Biochemist: The binder covers a surface made of a short helical stretch near the target's N-terminus and the neighbouring strands and loops. The target is a TIGR03667 family PPOX class F420-dependent oxidoreductase from a Chloroflexota bacterium.

Target sequence: MSSGSSPYSYPIVATLNRKLLDTTTARGKHVAARLKREIVIWLATTNPDGRPLVVPVWFLFEGDTFLIYSVPGQKVRNLERSNLVSLHLNSTPDGGDVVRVEGTAQVMKRQPPAYKVPGYVKKYASQIKGNGWTPESFSADYRIPIRIRATKFHGGD

Starting minibinder, 88 residues: SEKEKKVEEFLDELAEALQNLDFMGENGELSDEQVKKFFKMLMKEYMEFVKKNKVKEMSPEEFKELLKFVGLDEEYAKFYEEFLKEIR

In silico complex, binder last:
Amino acid sequence: MSSGSSPYSYPIVATLNRKLLDTTTARGKHVAARLKREIVIWLATTNPDGRPLVVPVWFLFEGDTFLIYSVPGQKVRNLERSNLVSLHLNSTPDGGDVVRVEGTAQVMKRQPPAYKVPGYVKKYASQIKGNGWTPESFSADYRIPIRIRATKFHGGD
Amino acid sequence: SEKEKKVEEFLDELAEALQNLDFMGENGELSDEQVKKFFKMLMKEYMEFVKKNKVKEMSPEEFKELLKFVGLDEEYAKFYEEFLKEIR
């Protein structure tokens, strides 16, 4: 008799930890790999008059979420009115290999600063140094943590 | 030990589940009452893990330390204490 755990032994844990991006497929693995290695993703938020705002941001992707550190500004104010966002990686030059994500954002109150997040620092070490920052000075400027939970992936199925 | 590894792995998954639950409450996806209900259901699964694996459940103090480590509100520690009282 097997005493091994089924993936359904703890259905509430499984439901809360369910991953939207299916990395058992070749496309899902490709999308996950791009999200892990790529430096920039474009964040779309909505200005007060309904006009889209689209800006590039750095991000750490883990567990279908995007951790972003921002300066103060319009993108942060936009999230106070609406937490609905879109994220889009760069395409190929001819518009291929599209990775687009719909999600909900939260400005985090208890998230540590970037320099205390080893995965973030490891990912951006050369960019931080190349811009003349230390991890601490970068974190002092980019002090507003935003976490975006993906609700839909396009291009990862 | 193998038992210690199983506990560590489950607690990692439990911590992740708590973080996701908290985020869903903060972003309005779940009401406060829904968060409490999902929290209770999650704790029931933790007790099932404890019973199945014949291990000791976290004390309220240990649970509070878990919450601190993953950056979650101490209010969840109160929910855990209430849950423990209900099952005793």

Structural biologist: Its first two helices make most of the contacts. All structures and binding effects here are computed, not measured, and may be mistaken.

Biochemist: Would F49Y+L72E strengthen the binder's grip?

Structural biologist: No, predicted binding stays roughly where it was. Either ring at binder position 49 rests against target Tyr10, and Glu72 gives up only a glancing contact with target Arg110. The starting sequence remains the working design.

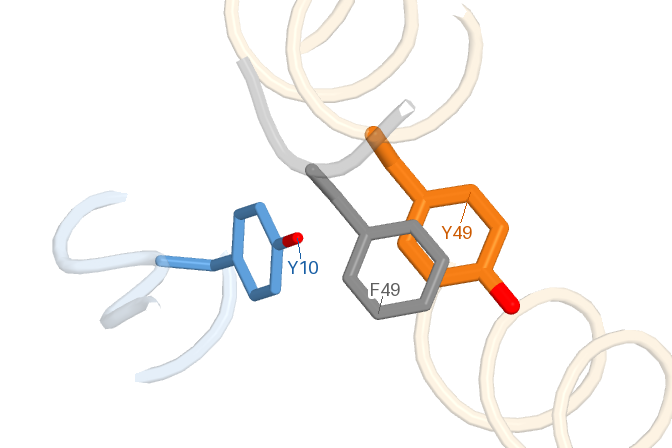
F49Y beside target Tyr10, with the old side chain gray, the new one orange and target residues blue. In every panel, a dashed line is a polar contact in that particular model; some don't hold up in repeat predictions, and the text doesn't count them.

Biochemist: Which direction does binding move with E16S+M41I?

Structural biologist: Sharply downward in the prediction, with no reliable placement. Binder Glu16 lies against target Asn17 and pairs with Lys19, while binder Met41 meets target Ile12. Serine's short reach or isoleucine's branching could be responsible.

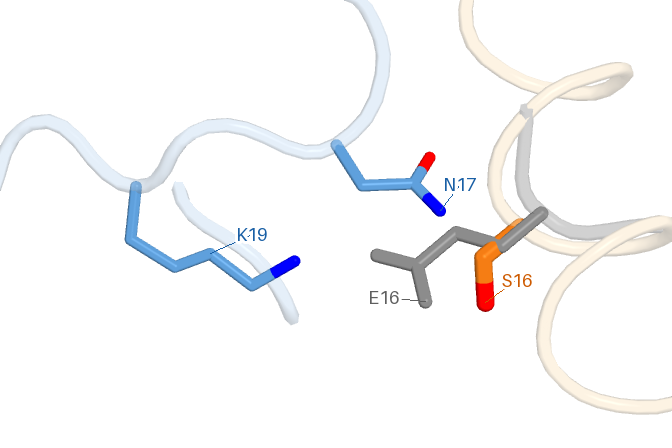
E16S overlaid on the earlier pose, near target Asn17 and Lys19.

Biochemist: Where does L21A+E26Y land relative to the working design?

Structural biologist: On par, as modelled. Ala21 still touches target Leu16, and Tyr26 keeps target Gln106 but loses the salt bridge to Arg110. Binder Asn27 loses a hydrogen bond, while binder Phe38 gains target Ile12 and Leu16, perhaps compensating.

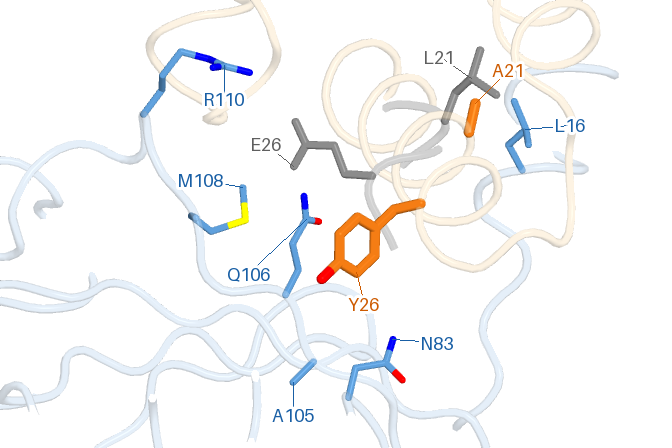
L21A and E26Y with target Leu16, Gln106 and Arg110.

Biochemist: Is F23A+K52E an improvement or a regression?

Structural biologist: A predicted regression, with an uncertain pose. Binder Phe23 covers target Gln106, Met108, Arg147 and Arg149, whereas Lys52 only grazes target Ser9 and Tyr10. Losing the ring's broad contact seems the likelier cause.

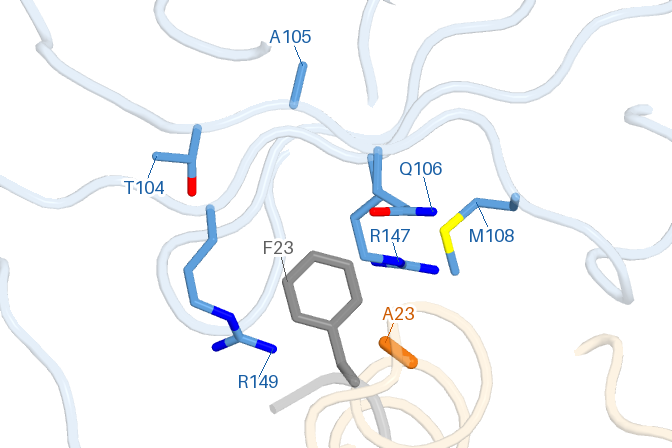
F23A facing target Gln106, Met108, Arg147 and Arg149.

Biochemist: If the working design acquires E13M+E57P, where would binding go?

Structural biologist: Probably nowhere; the prediction is flat. Binder position 13 keeps its backbone hydrogen bond to target Asn17, and loop position 57 has no lasting target contact either way. We still have the starting sequence.

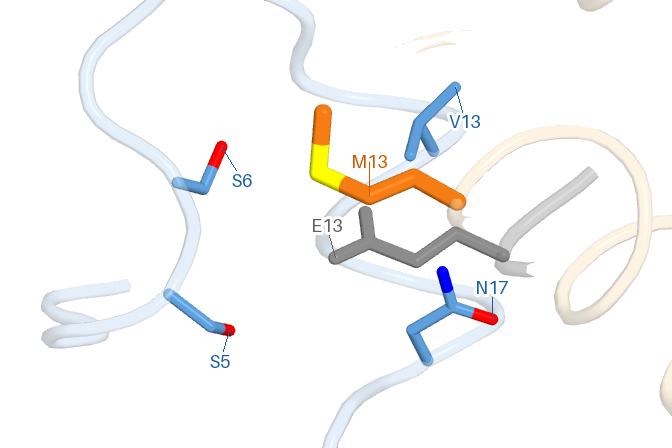
E13M near target Val13 and Asn17.

Biochemist: Would E13V+F23L+E26L tighten the grip?

Structural biologist: Yes, it is predicted to, and this becomes the working design. Binder Val13 adds a nonpolar contact with the target's own Val13. Leu23 retains target Gln106, Arg147 and Arg149 but loses Met108, and Leu26 keeps Gln106 without the Arg110 salt bridge. Nonpolar packing may outweigh that charge pair, though no single swap can take the credit.

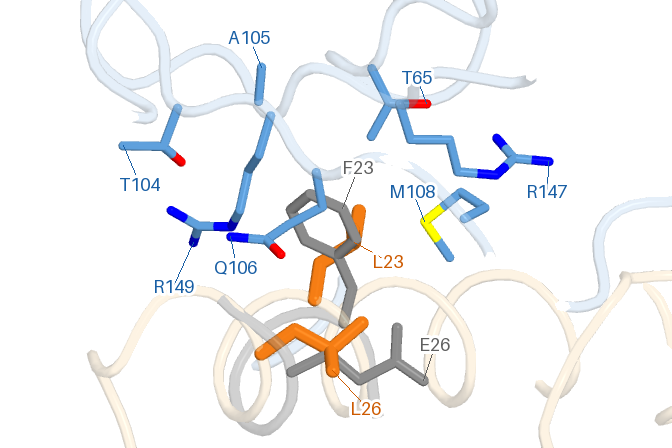
F23L and E26L beside target Gln106, Met108, Arg147 and Arg149.

Biochemist: Which way does Q19K+E45K+K52W move binding?

Structural biologist: Far downward, by prediction, and the binder finds no dependable position. Binder Glu45 lies along target Tyr10, Pro11 and Ile12 and hydrogen-bonds to the backbone of Ile12 and Val13. Lysine cannot accept such bonds, making it the main suspect, since Gln19 and Lys52 only brush the target.

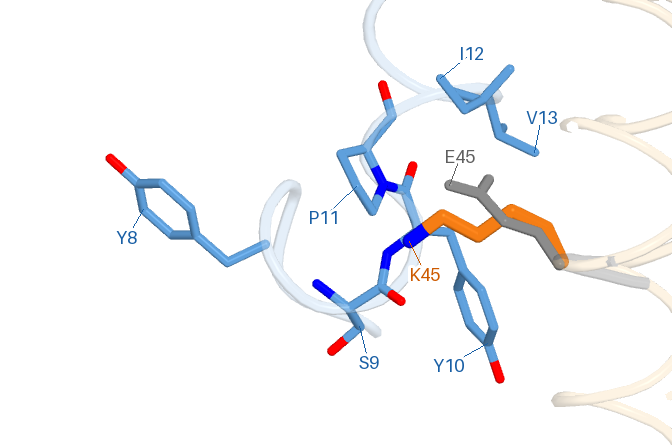
E45K overlaid on the earlier pose, beside target Tyr10 through Val13.

Biochemist: Where does N27T+M41Q land?

Structural biologist: Above the working design in predicted binding, so both swaps are kept. Binder Asn27 hydrogen-bonds to target Thr104; Thr27 instead nestles against it and makes a backbone hydrogen bond to target Asn83. Gln41 preserves the contact with target Ile12, which binder Phe38 now joins. The gain may come from a closer fit at either patch.

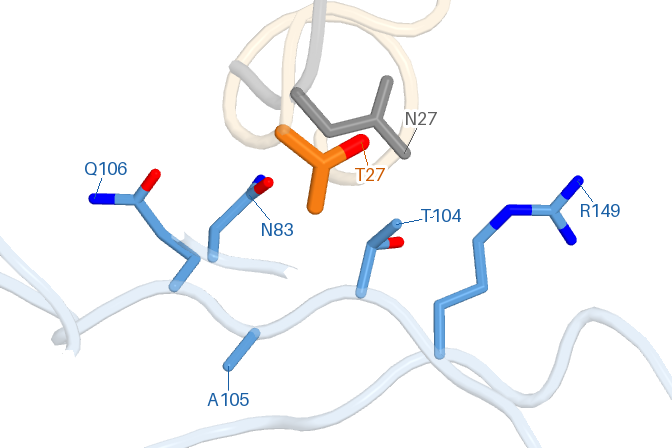
N27T near target Asn83 and Thr104.

Biochemist: Is E16D+F49L a step forward or back?

Structural biologist: Back, according to the prediction. The shorter Asp16 loses the salt bridge to target Lys19 and hardly reaches Asn17. Leu49 still meets target Tyr10, but binder Leu42 loses target Ile12, Val13 and Leu16. That lost nonpolar packing could matter more than the charge pair.

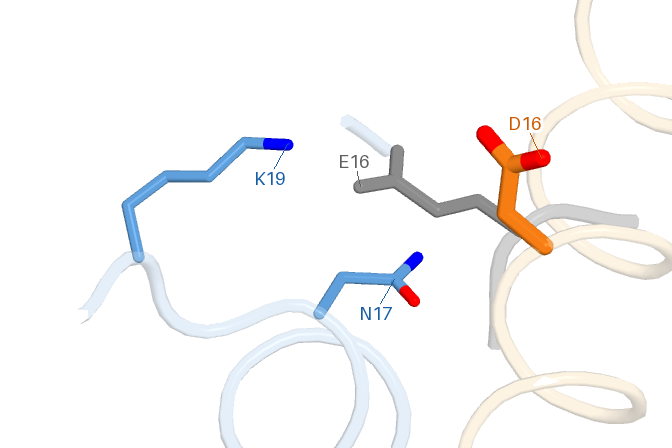
E16D near target Asn17 and Lys19.

Biochemist: Suppose we add V13I+Q41E. Which way would binding go?

Structural biologist: Most likely it stays flat, so neither swap is kept. Binder Ile13 loses the contact with target Val13 but holds the backbone bond to Asn17. Glu41 touches target Ile12 as glutamine does, suggesting that this position tolerates a charge.

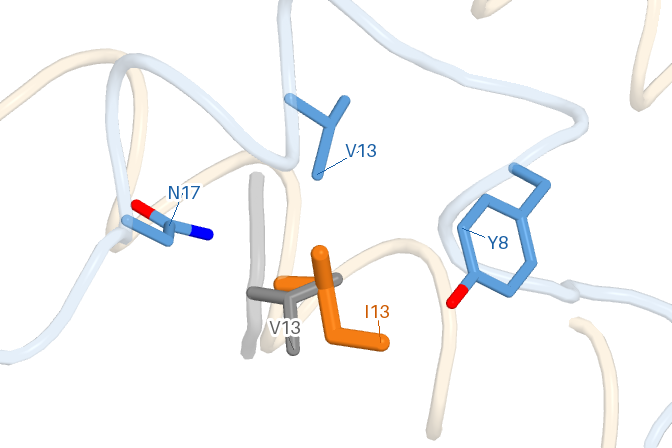
V13I beside target Val13 and Asn17.

Biochemist: Would V13W+E29L strengthen binding?

Structural biologist: No, the predicted grip is much weaker and the placement unreliable. Tryptophan may be too bulky where binder Val13 meets target Val13 and Asn17. Leucine also cannot replace binder Glu29's salt bridge to target Arg149, so either swap could be at fault.

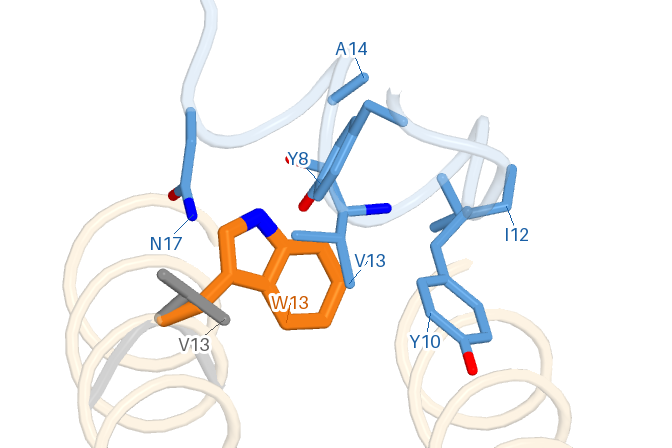
V13W overlaid on the earlier pose, near target Tyr10, Val13 and Asn17.

Biochemist: In which direction does L21V+L23E take binding?

Structural biologist: Steeply downward in the prediction, with no settled pose. Binder Leu23 lies against target Arg147 and Arg149. Glutamate might seem a natural partner, but arginines also offer carbon chains to lean on, and this spot may need nonpolar cover. Branched Val21 could also disturb the helix beside target Leu16.

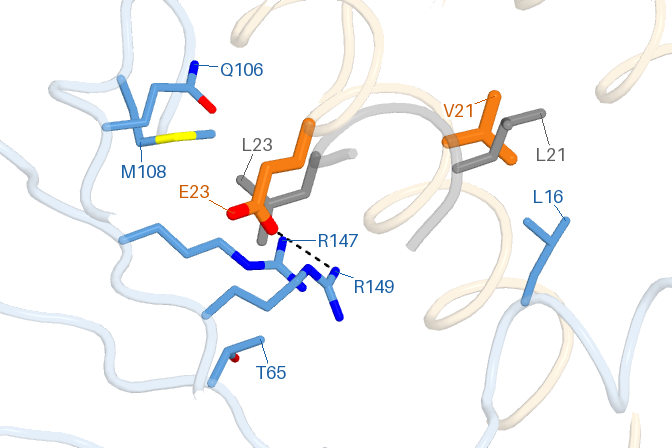
L21V and L23E with target Leu16, Arg147 and Arg149.

Biochemist: How does E29P+E45A compare with the working design?

Structural biologist: It is predicted to fall far below, without a trustworthy pose. Proline removes the charge that pairs with target Arg149, and alanine cannot make binder Glu45's bonds to the target backbone. Both glutamates look valuable, though neither is changed alone.

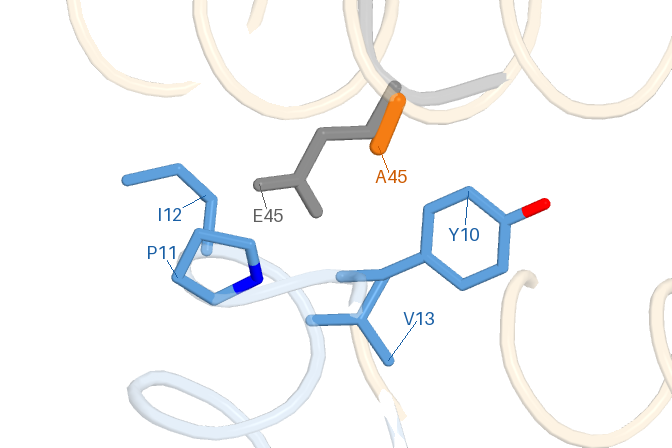
E45A overlaid on the earlier pose, beside target Tyr10 through Val13.

Biochemist: Is A17E+E48S an improvement or a regression?

Structural biologist: A large predicted regression, leaving the placement in doubt. Binder Ala17 sits against target Leu16, with a backbone hydrogen bond to Asn17, and probably has no room for a long, charged side chain. Binder Glu48 only skims target Tyr10, so it is the weaker suspect.

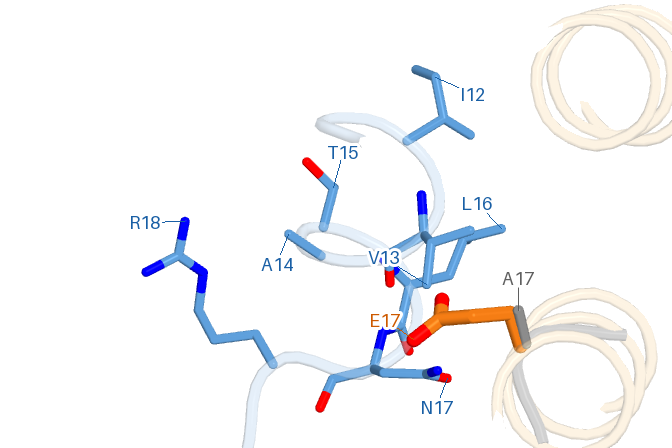
A17E overlaid on the earlier pose, near target Leu16 and Asn17.

Biochemist: If the working design takes on E16Q+N20T, where would binding move?

Structural biologist: Upward, most likely, and we carry both forward. Gln16 gives up target Lys19 and scarcely touches Asn17. Thr20 drops asparagine's bond to Asn17, but still lies against target Leu16 and bonds to its backbone. Binder Glu29 gains a hydrogen bond to target Thr104, while binder Leu21 loses Leu16. With so much lost, the contacts don't readily explain the gain.

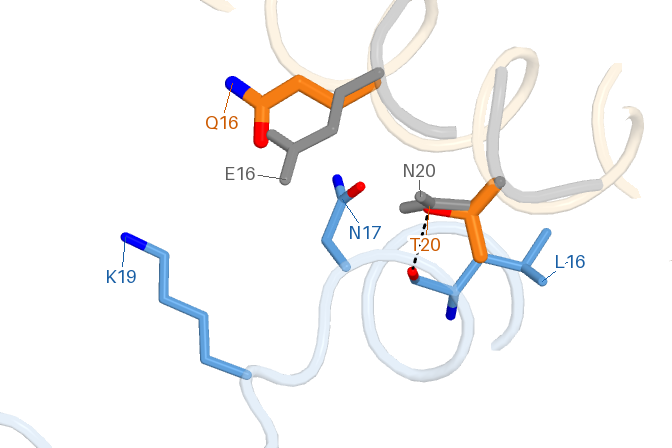
E16Q and N20T beside target Leu16, Asn17 and Lys19.

Biochemist: Would V13L+T20N+L26A improve the grip?

Structural biologist: No, it is expected to weaken it. Binder Leu13 loses target Val13, Asn20 trades packing against target Leu16 for a bond to Asn17, and Ala26 keeps target Gln106 but loses Met108. Binder Leu21 and Leu23 gain contacts, but Thr27 and Glu29 lose hydrogen bonds and Phe38 leaves target Ile12. Thinner nonpolar packing may be the cost.

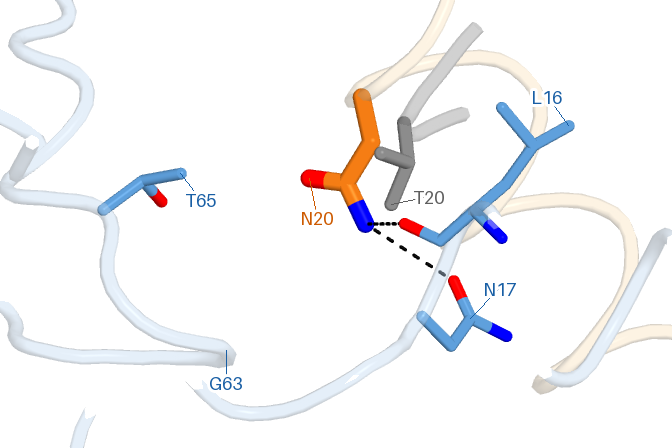
T20N near target Leu16 and Asn17.

Biochemist: Which direction does binding move with V13L+F38L?

Structural biologist: Upward, as predicted, giving a new working design. Binder Leu13 again loses target Val13 while keeping its backbone bond to Asn17. Leu38 meets target Ile12 as phenylalanine does, and binder Ala17 loses its bond to Asn17. These contacts leave the gain unexplained, but they accompany a leucine at 13, which suggests the previous variant suffers mainly from T20N or L26A.

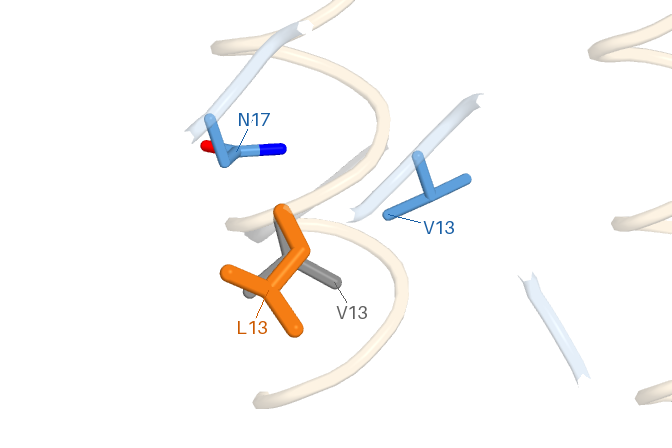
V13L beside target Val13 and Asn17.

Biochemist: Which design is best overall?

Structural biologist: That last variant. It carries E13L+E16Q+N20T+F23L+E26L+N27T+F38L+M41Q and is predicted to bind far better than the start, with a confidently modelled interface.

Final sequence: SEKEKKVEEFLDLLAQALQTLDLMGLTGELSDEQVKKLFKQLMKEYMEFVKKNKVKEMSPEEFKELLKFVGLDEEYAKFYEEFLKEIR

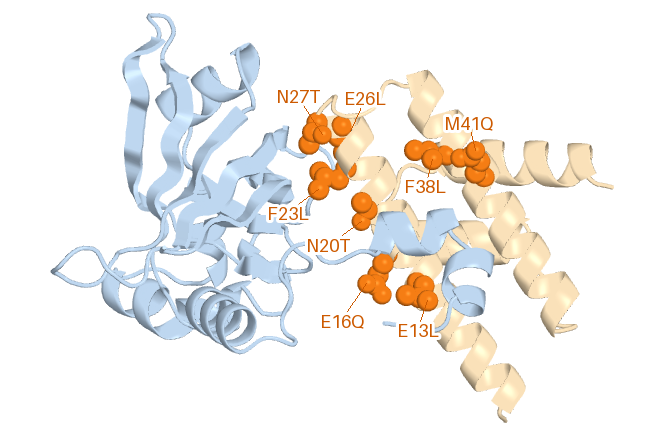
The final complex, with the target pale blue, the binder pale orange and side chains that differ from the start as orange spheres.

Biochemist: So what does this target want from a binder?

Structural biologist: Along the target's helical stretch, the predictions favor nonpolar cover: binder Phe10 and Phe49 on target Tyr10, Leu38 and Leu42 on Ile12, and small Ala17 and Thr20 against Leu16. Binder Glu45 supplies hydrogen-bond acceptors for the target backbone. Position 13 accommodates a medium-sized nonpolar side chain, and position 41 takes glutamine or glutamate.

Across the strands, they favor binder Leu23 against target Arg147 and Arg149, Leu26 against Gln106 and Met108, and Thr27 against Thr104. Binder Glu29 and Asp73 pair with target Arg149 and Arg110, whereas the salt bridges from binder positions 16 and 26 appear dispensable.

They argue against tryptophan at binder position 13, glutamate at 17 or 23, alanine at 23, and removing the acids at 29 or 45. Each warning is an inference, because every variant combines several swaps.